Designing a minibinder for a Collinsella C4-type zinc ribbon domain-containing protein

The surface covered by this binder is almost entirely helical, with leucines and alanines lying among many charged side chains. It belongs to a C4-type zinc ribbon domain-containing protein from Collinsella. The binder has 65 residues and three helices.

Target sequence: MAFLSGRGDSMTPAAILMKMQELDLALDRDEQTLRELPALKELARKRAAYQKLKSEEARLLGVRKDLEAEIEDLVAEQKATEDEVTITQEDAQRLKDYREVQALEVELSDLAKKLDKIAFSLNDKRRALAEARERETKVSQYTQKFEESLIAEAQATKEAATEVQERVASARREREACAANIDEGLLQRYTASVRAHHGIGVEVLHGDTPSVCRMKLTEASLDDLVREGDIATCPYCGRLLLREEPERA

Starting binder: RRRRERRRRRRRRRRRADLAELLSTPRSARLNLLLDYVFFPHDYNDGDGSSSSREEVLERMAALL

Computed backbone of the complex, before any changes:
Amino acid sequence: MAFLSGRGDSMTPAAILMKMQELDLALDRDEQTLRELPALKELARKRAAYQKLKSEEARLLGVRKDLEAEIEDLVAEQKATEDEVTITQEDAQRLKDYREVQALEVELSDLAKKLDKIAFSLNDKRRALAEARERETKVSQYTQKFEESLIAEAQATKEAATEVQERVASARREREACAANIDEGLLQRYTASVRAHHGIGVEVLHGDTPSVCRMKLTEASLDDLVREGDIATCPYCGRLLLREEPERA
Amino acid sequence: RRRRERRRRRRRRRRRADLAELLSTPRSARLNLLLDYVFFPHDYNDGDGSSSSREEVLERMAALL
């Protein structure tokens, strides 16, 4: 309904088709520019590397926590065994039966062996913990520097791409509005013509000559086009042929 | 026995909290927002939220990785 008024707040179907073609050609150019932007490829690669660094940080945190837990458990076992030694030594001093004392001496020997094993394990775990902490610190420092660099690169890429991305977004909204304001059958004809003619599916008749294919039409063909209405089909190339130059908005 | 189980539960809680802090620093959050804006500008420009436009950017990102 709005397209029948001819007022400045609506466009004719012919004007919409020309606008859609202009928008489609602009979108193809701008989208190719974005596809070929090397900064986006590099930034995507660096994002993947950053995610790997964060995963490594998380893994190293886990390794450190595991070692801390193992050391805590060994320290608790060490204290419990030391307490057992003290109790056993006190019992041995109060007993007079040599067989009972000999049994406790065997127990003390077993406890001493257990303490030696614990001390050895603690030394190994504490050394491993120091190494794990150092590696965790180095990876964290590197990751922080990587973050700072990547923020700067992303900001620069955003600024370099912003004008093109804003044009693409605006053109897509305008194209959607155009498509919503023409008949679906006409939209299908446009789409088919653009596909068949490598992106230039609409032309304008200038006198007896279509603007794109440039094949002069016979008088008979011109008369046939009058019967097809404002939007015809070119008899030579098959493009949508606008019989009159549409008013540009 | 119960003391050991309490220690293990406390450790799990602390480890979960430390991991959450690691993954969610202010710098990391700012970086992720900026990268999402650069790769998916439609989500931040006007609330247009076109799924087809978003799919195109996602496909470009996948092709780059």
């Amino acid at each position: 309904m709005a397209f029948l008024s001819g007022r400045g707040d609506s466009m004719t179907p012919a004007a919409i088709l020309m606008k859609m073609q202009e928008l489609d050609l602009a979108l193809d150019r701008d989208e190719q520019t974005l596809r070929e932007l090397p900064a986006l490829k590099e930034l995507a690669r660096k994002r993947a590397a950053y995610q790997k660094l964060k995963s490594e940080e998380a893994r190293l945190l886990g390794v450190r926590k595991d070692l801390e837990a193992e050391i805590e458990d060994l320290v608790a076992e060490q204290k419990a065994t030391e307490d057992e030694v003290t109790i056993t030594q006190e019992d041995a001093q109060r007993l007079k039966d040599y067989r009972e004392v000999q049994a406790l001496e065997v127990e003390l020997s077993d406890l001493a062996k257990k303490l030696d094993k614990i001390a050895f394990s603690l030394n190994d775990k504490r050394r491993a913990l120091a190494e794990a902490r150092e590696r965790e610190t180095k990876v964290s420092q590197y990751t922080q520097k990587f973050e700072e660099s990547l923020i700067a690169e992303a900001q620069a890429t955003k600024e370099a791409a912003t004008e093109v991305q804003e044009r693409v977004a605006s053109a897509r909204r305008e194209r959607e509005a155009c498509a919503a304001n023409i008949d679906e059958g006409l939209l299908q004809r446009y789409t088919a013509s653009v596909r068949a003619h490598h992106g230039i599916g609409v032309e304008v008749l200038h006198g007896d000559t279509p603007s794109v294919c440039r094949m002069k039409l016979t008088e008979a063909s011109l008369d046939d086009l009058v019967r097809e209405g404002d939007i015809a089909t070119c008899p030579y190339c098959g493009r949508l042929l606008l019989r009159e130059e549409p008013e540009r908005a | 026995r119960r003391r050991r189980e309490r220690r293990r539960r406390r450790r799990r809680r602390r480890r979960r909290a430390d991991l959450a802090e690691l993954l969610s620093t202010p710098r990391s959050a700012r970086l992720n927002l900026l990268l999402d804006y650069v790769f998916f500008p439609h989500d931040y420009n006007d609330g247009d939220g076109s799924s087809s436009s978003r799919e195109e950017v996602l496909e470009r990102m996948a092709a780059l990785l």

Every structure and outcome here reflects how a prediction model sees the interface, and none comes from an experiment. Each variant is made from, and compared with, the parent sequence, meaning the best design up to that point. Substitutions are always in the binder.

1. L to H at position 22 gives a large predicted loss. In the parent sequence, this first-helix leucine rests against target E57 and A58 and makes a backbone hydrogen bond to target K54. With histidine, the binder cannot be placed reliably. A polar ring probably suits this small nonpolar contact poorly, and leucine stays.

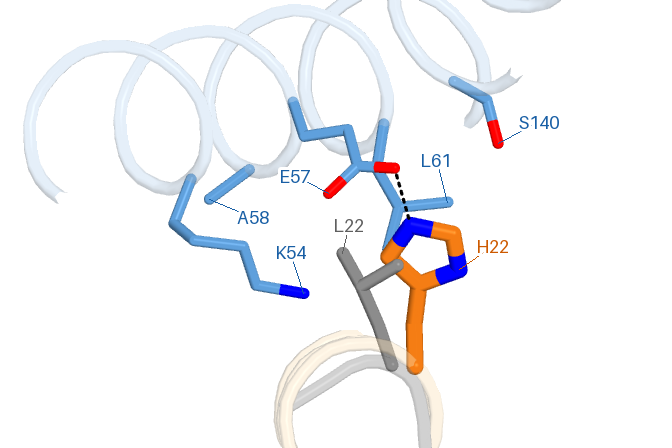
L to H at position 22 near target K54, E57 and A58, with the old side chain gray, the new one orange and target residues blue. These views use one predicted model apiece and draw its polar contacts as dashes; the text goes by what most predictions agree on, which may be fewer bonds.

2. F to L at position 39 is predicted to weaken binding. The phenylalanine, in the second helix, covers target L40, L43 and A44, while the variant has no dependable pose. Leucine is also hydrophobic, but in this sequence it may be too small to cover the patch.

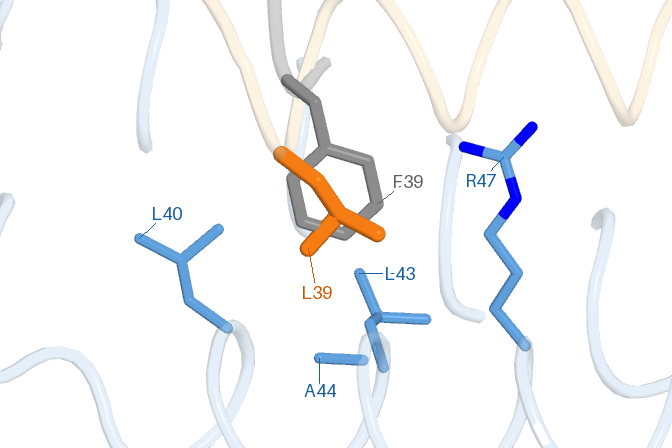
F to L at position 39, with target L40, L43, A44 and R47.

3. R to Y at position 15 brings a predicted gain. The arginine lies along target K65 and forms a salt bridge with target D66. Tyrosine gives up that bridge, keeps the lysine contact and reaches target L61, which binder D18 and L19 now touch as well. Gathering the first helix around this leucine appears to be worth more than the charge pair. This variant becomes the parent sequence.

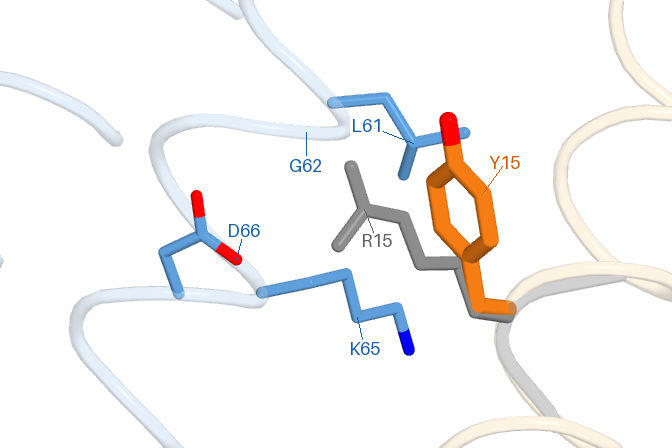
R to Y at position 15, with target L61, G62, K65 and D66.

4. R to K at position 11, F to Y at position 39, R to W at position 54 and M to Q at position 61 together rank far worse. No reliable pose remains. In the parent sequence, R11 pairs with target E72 and D73 and hydrogen bonds to the backbone of target A69, while positions 54 and 61 have no steady contacts. Lysine may not reproduce that network, and a hydroxyl at 39 may disturb a nonpolar patch, but neither effect is isolated.

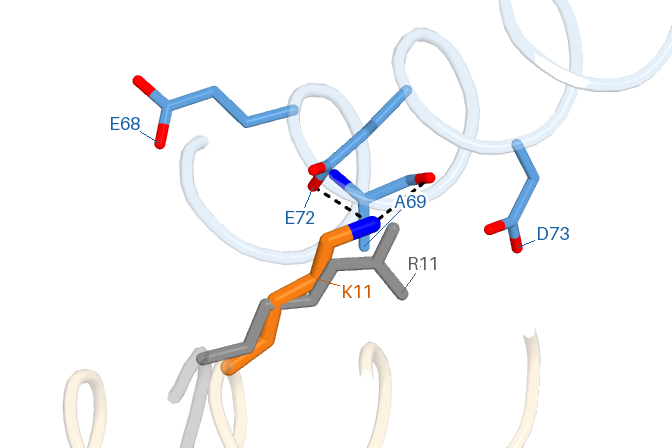
R to K at position 11, with target E68, A69, E72 and D73.

5. N to D at position 45 leaves the prediction about level. Neither side chain holds a steady contact with the target here, so the added negative charge has no evident partner. The parent sequence keeps asparagine.

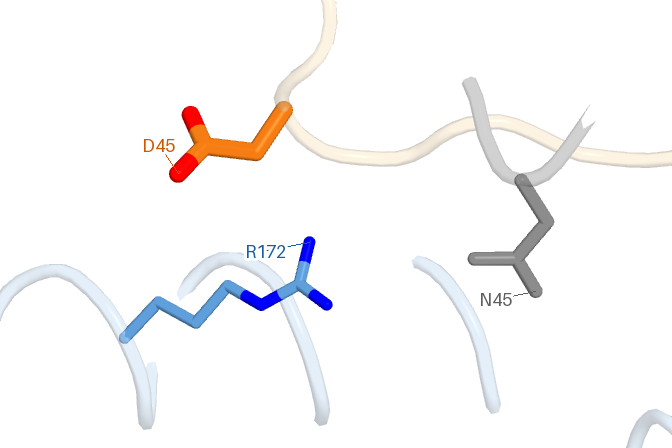
N to D at position 45, with target R172 and the old binder overlaid on the new pose.

6. Combining L to R at position 31, H to M at position 42, Y to W at position 44 and M to E at position 61 is expected to hurt greatly. Binder L31 sits among target Y50, E147, L150 and I151, whereas the other three touch the target little or not at all. The variant has no trustworthy placement. A charge in that largely hydrophobic cluster is the likeliest cause, though it is not tested alone.

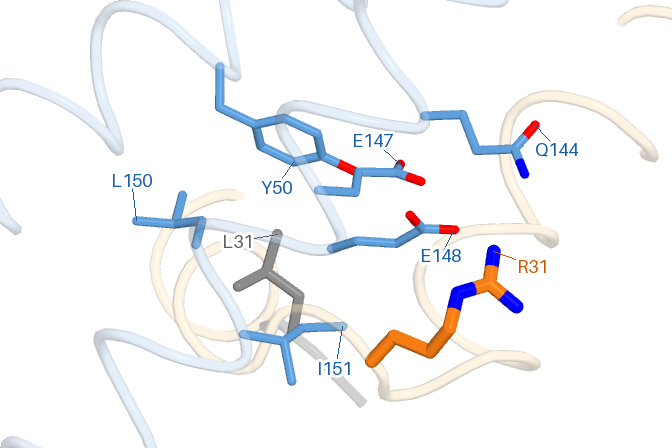
L to R at position 31, overlaid on the earlier pose, with target Y50, E147, L150 and I151.

7. With L to F at position 19, the design is predicted to bind worse. The ring touches the same target residues as leucine, A58 and L61, but the binder shifts. Salt bridges from binder R7 to target D73 and from binder R11 to target E72 disappear, and binder Y15 leaves target L61. The extra bulk seems to push the first helix out of position.

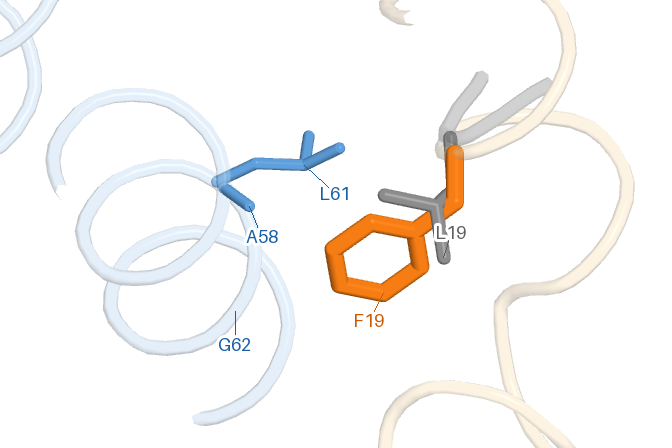
L to F at position 19, with target A58, L61 and G62.

8. D to E at position 43 makes little predicted difference. The substitution lengthens a second-helix side chain without changing its charge, and neither version engages the target steadily. It is not kept.

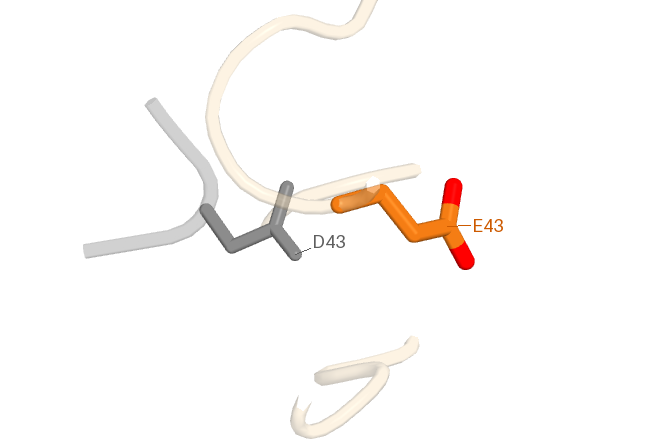
D to E at position 43, with the old binder overlaid on the new pose and no target residue close enough to draw.

9. Y to W at position 15, L to V at position 22, H to E at position 42 and Y to F at position 44 produce a predicted loss. Tryptophan keeps target K65 but loses target L61, and the other three new residues make no steady contact. The binder shifts, its L23 taking over target K54 and A58 while its D18 stops packing against target L61 and K65. A poorer fit of the first helix is plausible, with no single substitution clearly responsible.

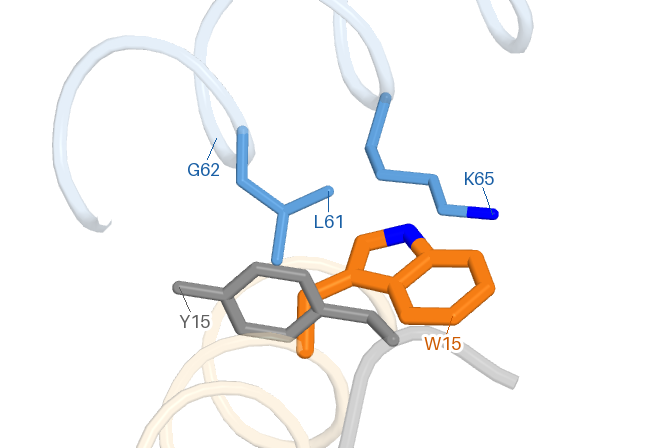
Y to W at position 15, with target L61, G62 and K65.

10. R to Y at position 8 ranks alongside the parent sequence. Neither residue has a steady partner on the target. Elsewhere, binder F39 picks up target R47 without evident benefit, and the variant is set aside.

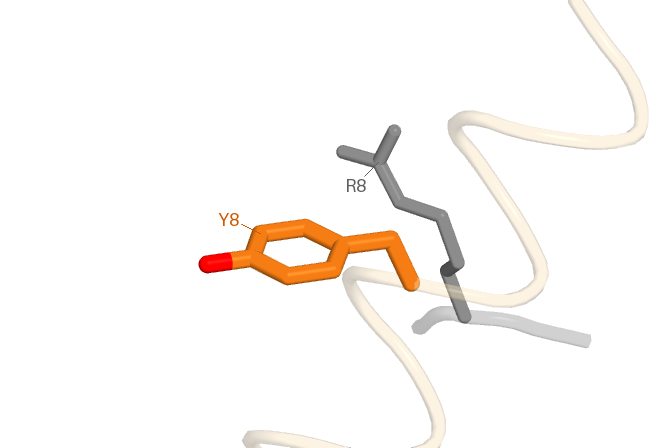
R to Y at position 8, with no target residue close enough to draw.

11. R to A at position 30, V to L at position 38, F to P at position 39 and N to T at position 45 leave predicted binding much the same. Valine at 38 touches only target K158, and leucine adds target L40, A154 and T157. Proline keeps target L40 and trades target L43 and A44 for A161, while in the shifted pose binder F40 reaches target L40 and L43. Binder A30 and T45 have no steady contacts. New packing may offset the missing ring, and the parent sequence stands.

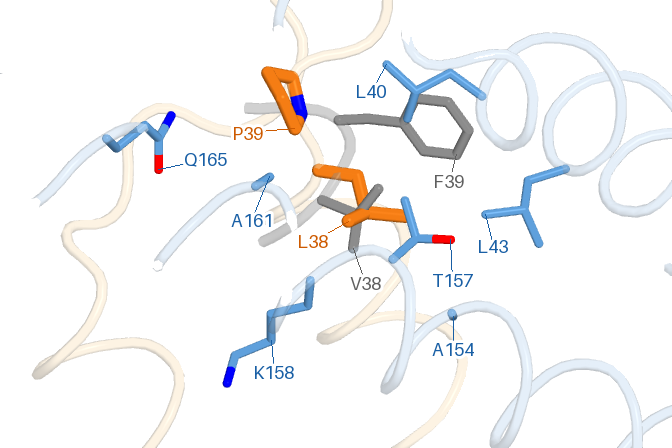
V to L at position 38 and F to P at position 39, with target L40, L43, A154, T157, K158 and A161.

12. L to F at position 22, R to Y at position 27, N to Y at position 32 and M to E at position 61 are predicted to weaken binding sharply. In the parent sequence, L22 lies against target E57 and A58, R27 forms a salt bridge with target E147, and N32 grazes target R47 and Y50. The variant cannot be placed with confidence. Three new rings may crowd the interface, and the lost charge may also contribute.

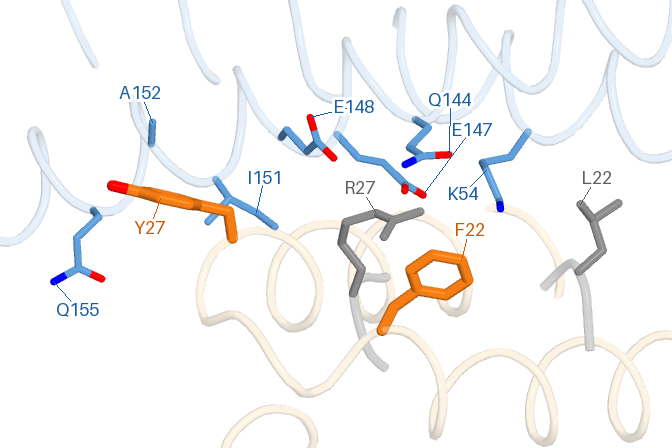
L to F at position 22 and R to Y at position 27, overlaid on the earlier pose, with target K54, Q144, E147 and I151.

13. R to E at position 7 is predicted to be roughly neutral. A salt bridge to target D73 disappears, and the glutamate sits near the like charge of target E72. These contacts suggest a penalty, so they do not explain the result. Arginine is retained.

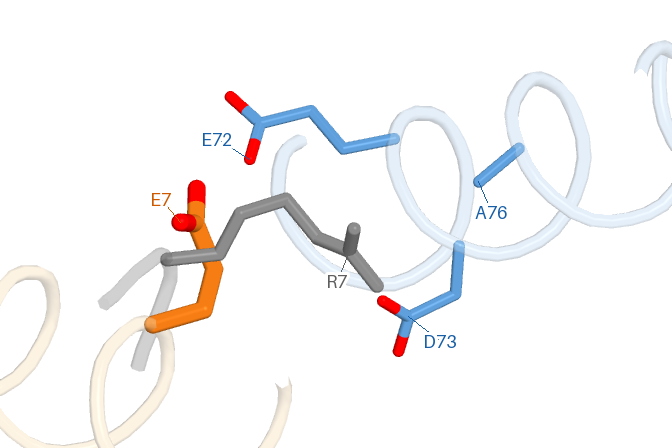
R to E at position 7, with target E72, D73 and A76.

14. S to I at position 28, L to K at position 34, L to D at position 35 and N to R at position 45 give a large predicted loss. In the parent sequence, S28 hydrogen bonds to target Y50, L34 meets target I151 and Q155, and L35 lies against target R47. Although aspartate could in principle pair with that arginine, no dependable pose emerges. Charging the second helix's nonpolar face is a likely, but unisolated, cause.

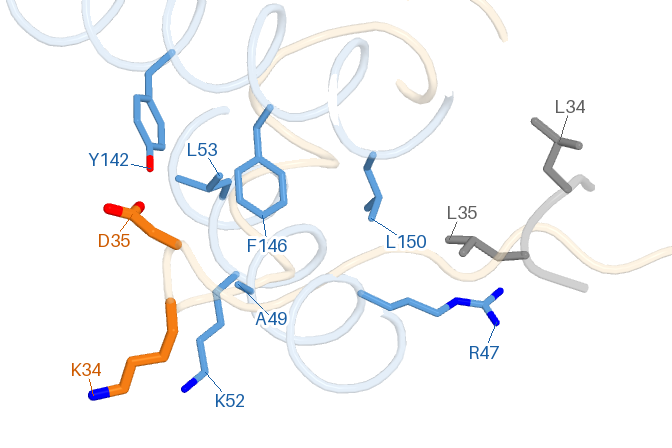
L to K at position 34 and L to D at position 35, overlaid on the earlier pose, with target R47, F146 and L150.

15. The variant with R to Y at position 8, S to A at position 28, V to L at position 38 and P to L at position 41 is predicted to bind better. Leucine at 38 keeps target K158 and adds target A154 and T157. Leucine at 41 touches target Q165 as proline does, and may suit the helix better. Alanine gives up the hydrogen bond to target Y50, and position 8 still has no steady partner. Nearby, binder R30 gains a hydrogen bond to target Q155, binder L35 reaches target L43, and binder L34 trades target I151 for K158. Broader packing may explain the gain, but the credit belongs to the group, and all four enter the parent sequence.

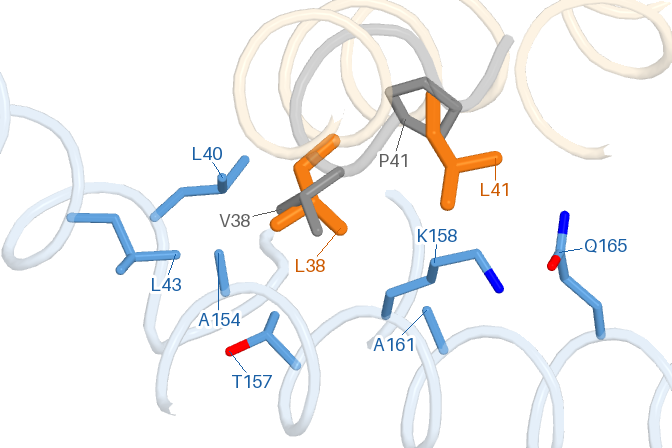
V to L at position 38 and P to L at position 41, with target A154, T157, K158 and Q165.

16. L to M at position 31 is expected neither to help nor to hurt. Methionine meets the same target residues, Y50, L150 and I151, suggesting that a flexible nonpolar side chain of similar size serves equally well. Leucine stays.

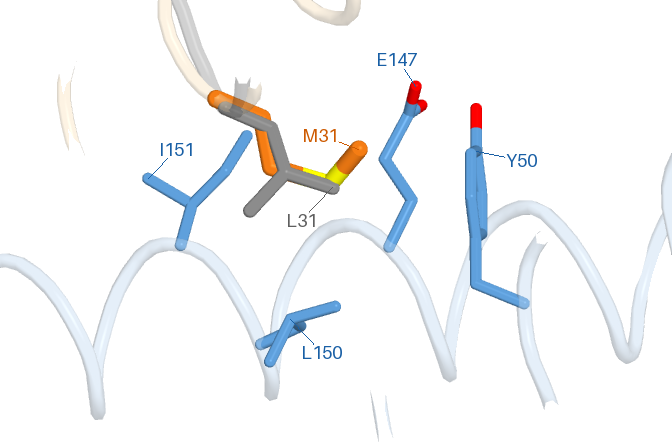
L to M at position 31, with target Y50, E147, L150 and I151.

17. R to Q at position 11, D to E at position 18, L to I at position 22 and L to A at position 65 rank worse. Glutamine loses the salt bridges to target E72 and D73, and alanine loses target K158. Glutamate keeps a bridge to target K65 and adds one to target R64, while isoleucine trades target A58 for L61. The lost charge pairs may matter most, though the effects are mixed together.

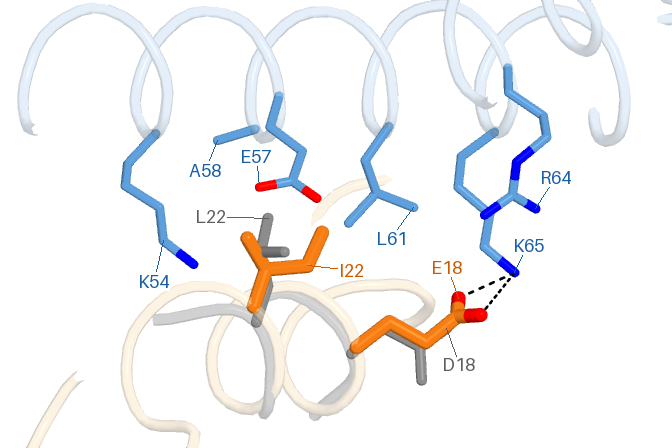
L to I at position 22 and D to E at position 18, with target K54, E57, L61, R64 and K65.

18. R to S at position 2, L to I at position 22, F to A at position 39 and D to S at position 46 yield no clear predicted change. Positions 2 and 46 have little or no contact. Isoleucine keeps the backbone hydrogen bond to target K54 and touches target E57 and L61, as in variant 17, hinting that the loss there arises elsewhere. Alanine gives up target L40 and A44. As in variant 11, binder L38 may make the ring dispensable. The parent sequence is unchanged.

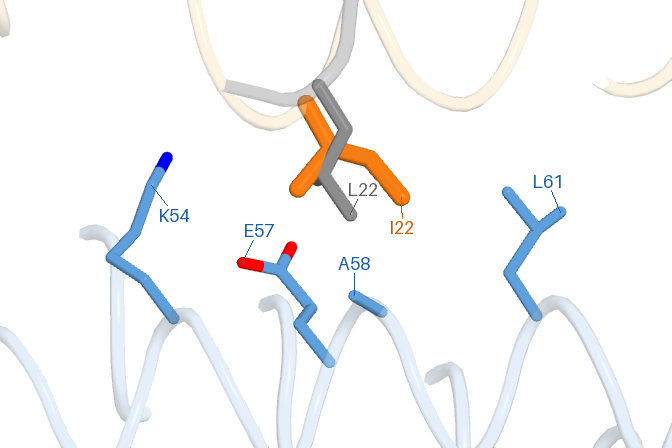
L to I at position 22, with target K54, E57, A58 and L61.

The best design overall is variant 15, which carries Y8, Y15, A28, L38 and L41. It ranks far better than the starting binder, and its interface is predicted with moderate confidence.

Final binder: RRRRERRYRRRRRRYRADLAELLSTPRAARLNLLLDYLFFLHDYNDGDGSSSSREEVLERMAALL

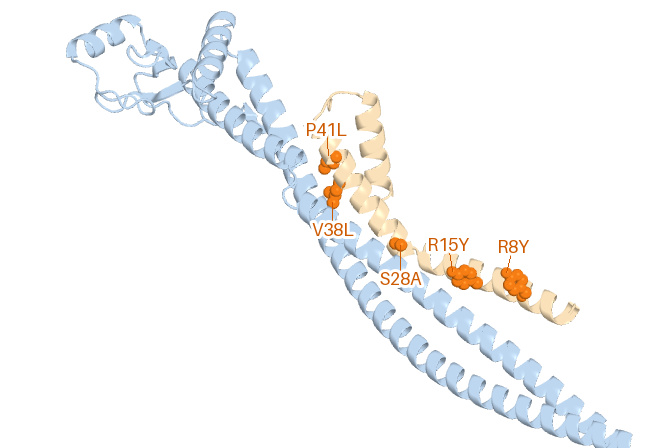
The final complex, with the target pale blue, the binder pale orange and side chains that differ from the start as orange spheres.

Along the binder's first helix, the predictions favor tyrosine at 15 against target L61 and K65, leucine at 19, and leucine or possibly isoleucine at 22. Phenylalanine at 19 and histidine at 22 are each expected to hurt. An acid at 18 pairs with target K65, and arginine at 11, facing target E72 and D73, appears worth keeping, although it is only changed in groups. The charge at 7 seems to matter little.

Along the second helix, the predictions favor a nonpolar face: leucine or methionine at 31 against target Y50, L150 and I151, and leucines at 34 and 35. Leucines at 38 and 41, favored as part of a group, cover the target from A154 to Q165. Phenylalanine remains the safer choice at 39, since its removal is tolerated only in designs with leucine at 38. The combined substitutions also argue against charges at 31, 34 and 35, and against loading positions 22, 27 and 32 with aromatic rings.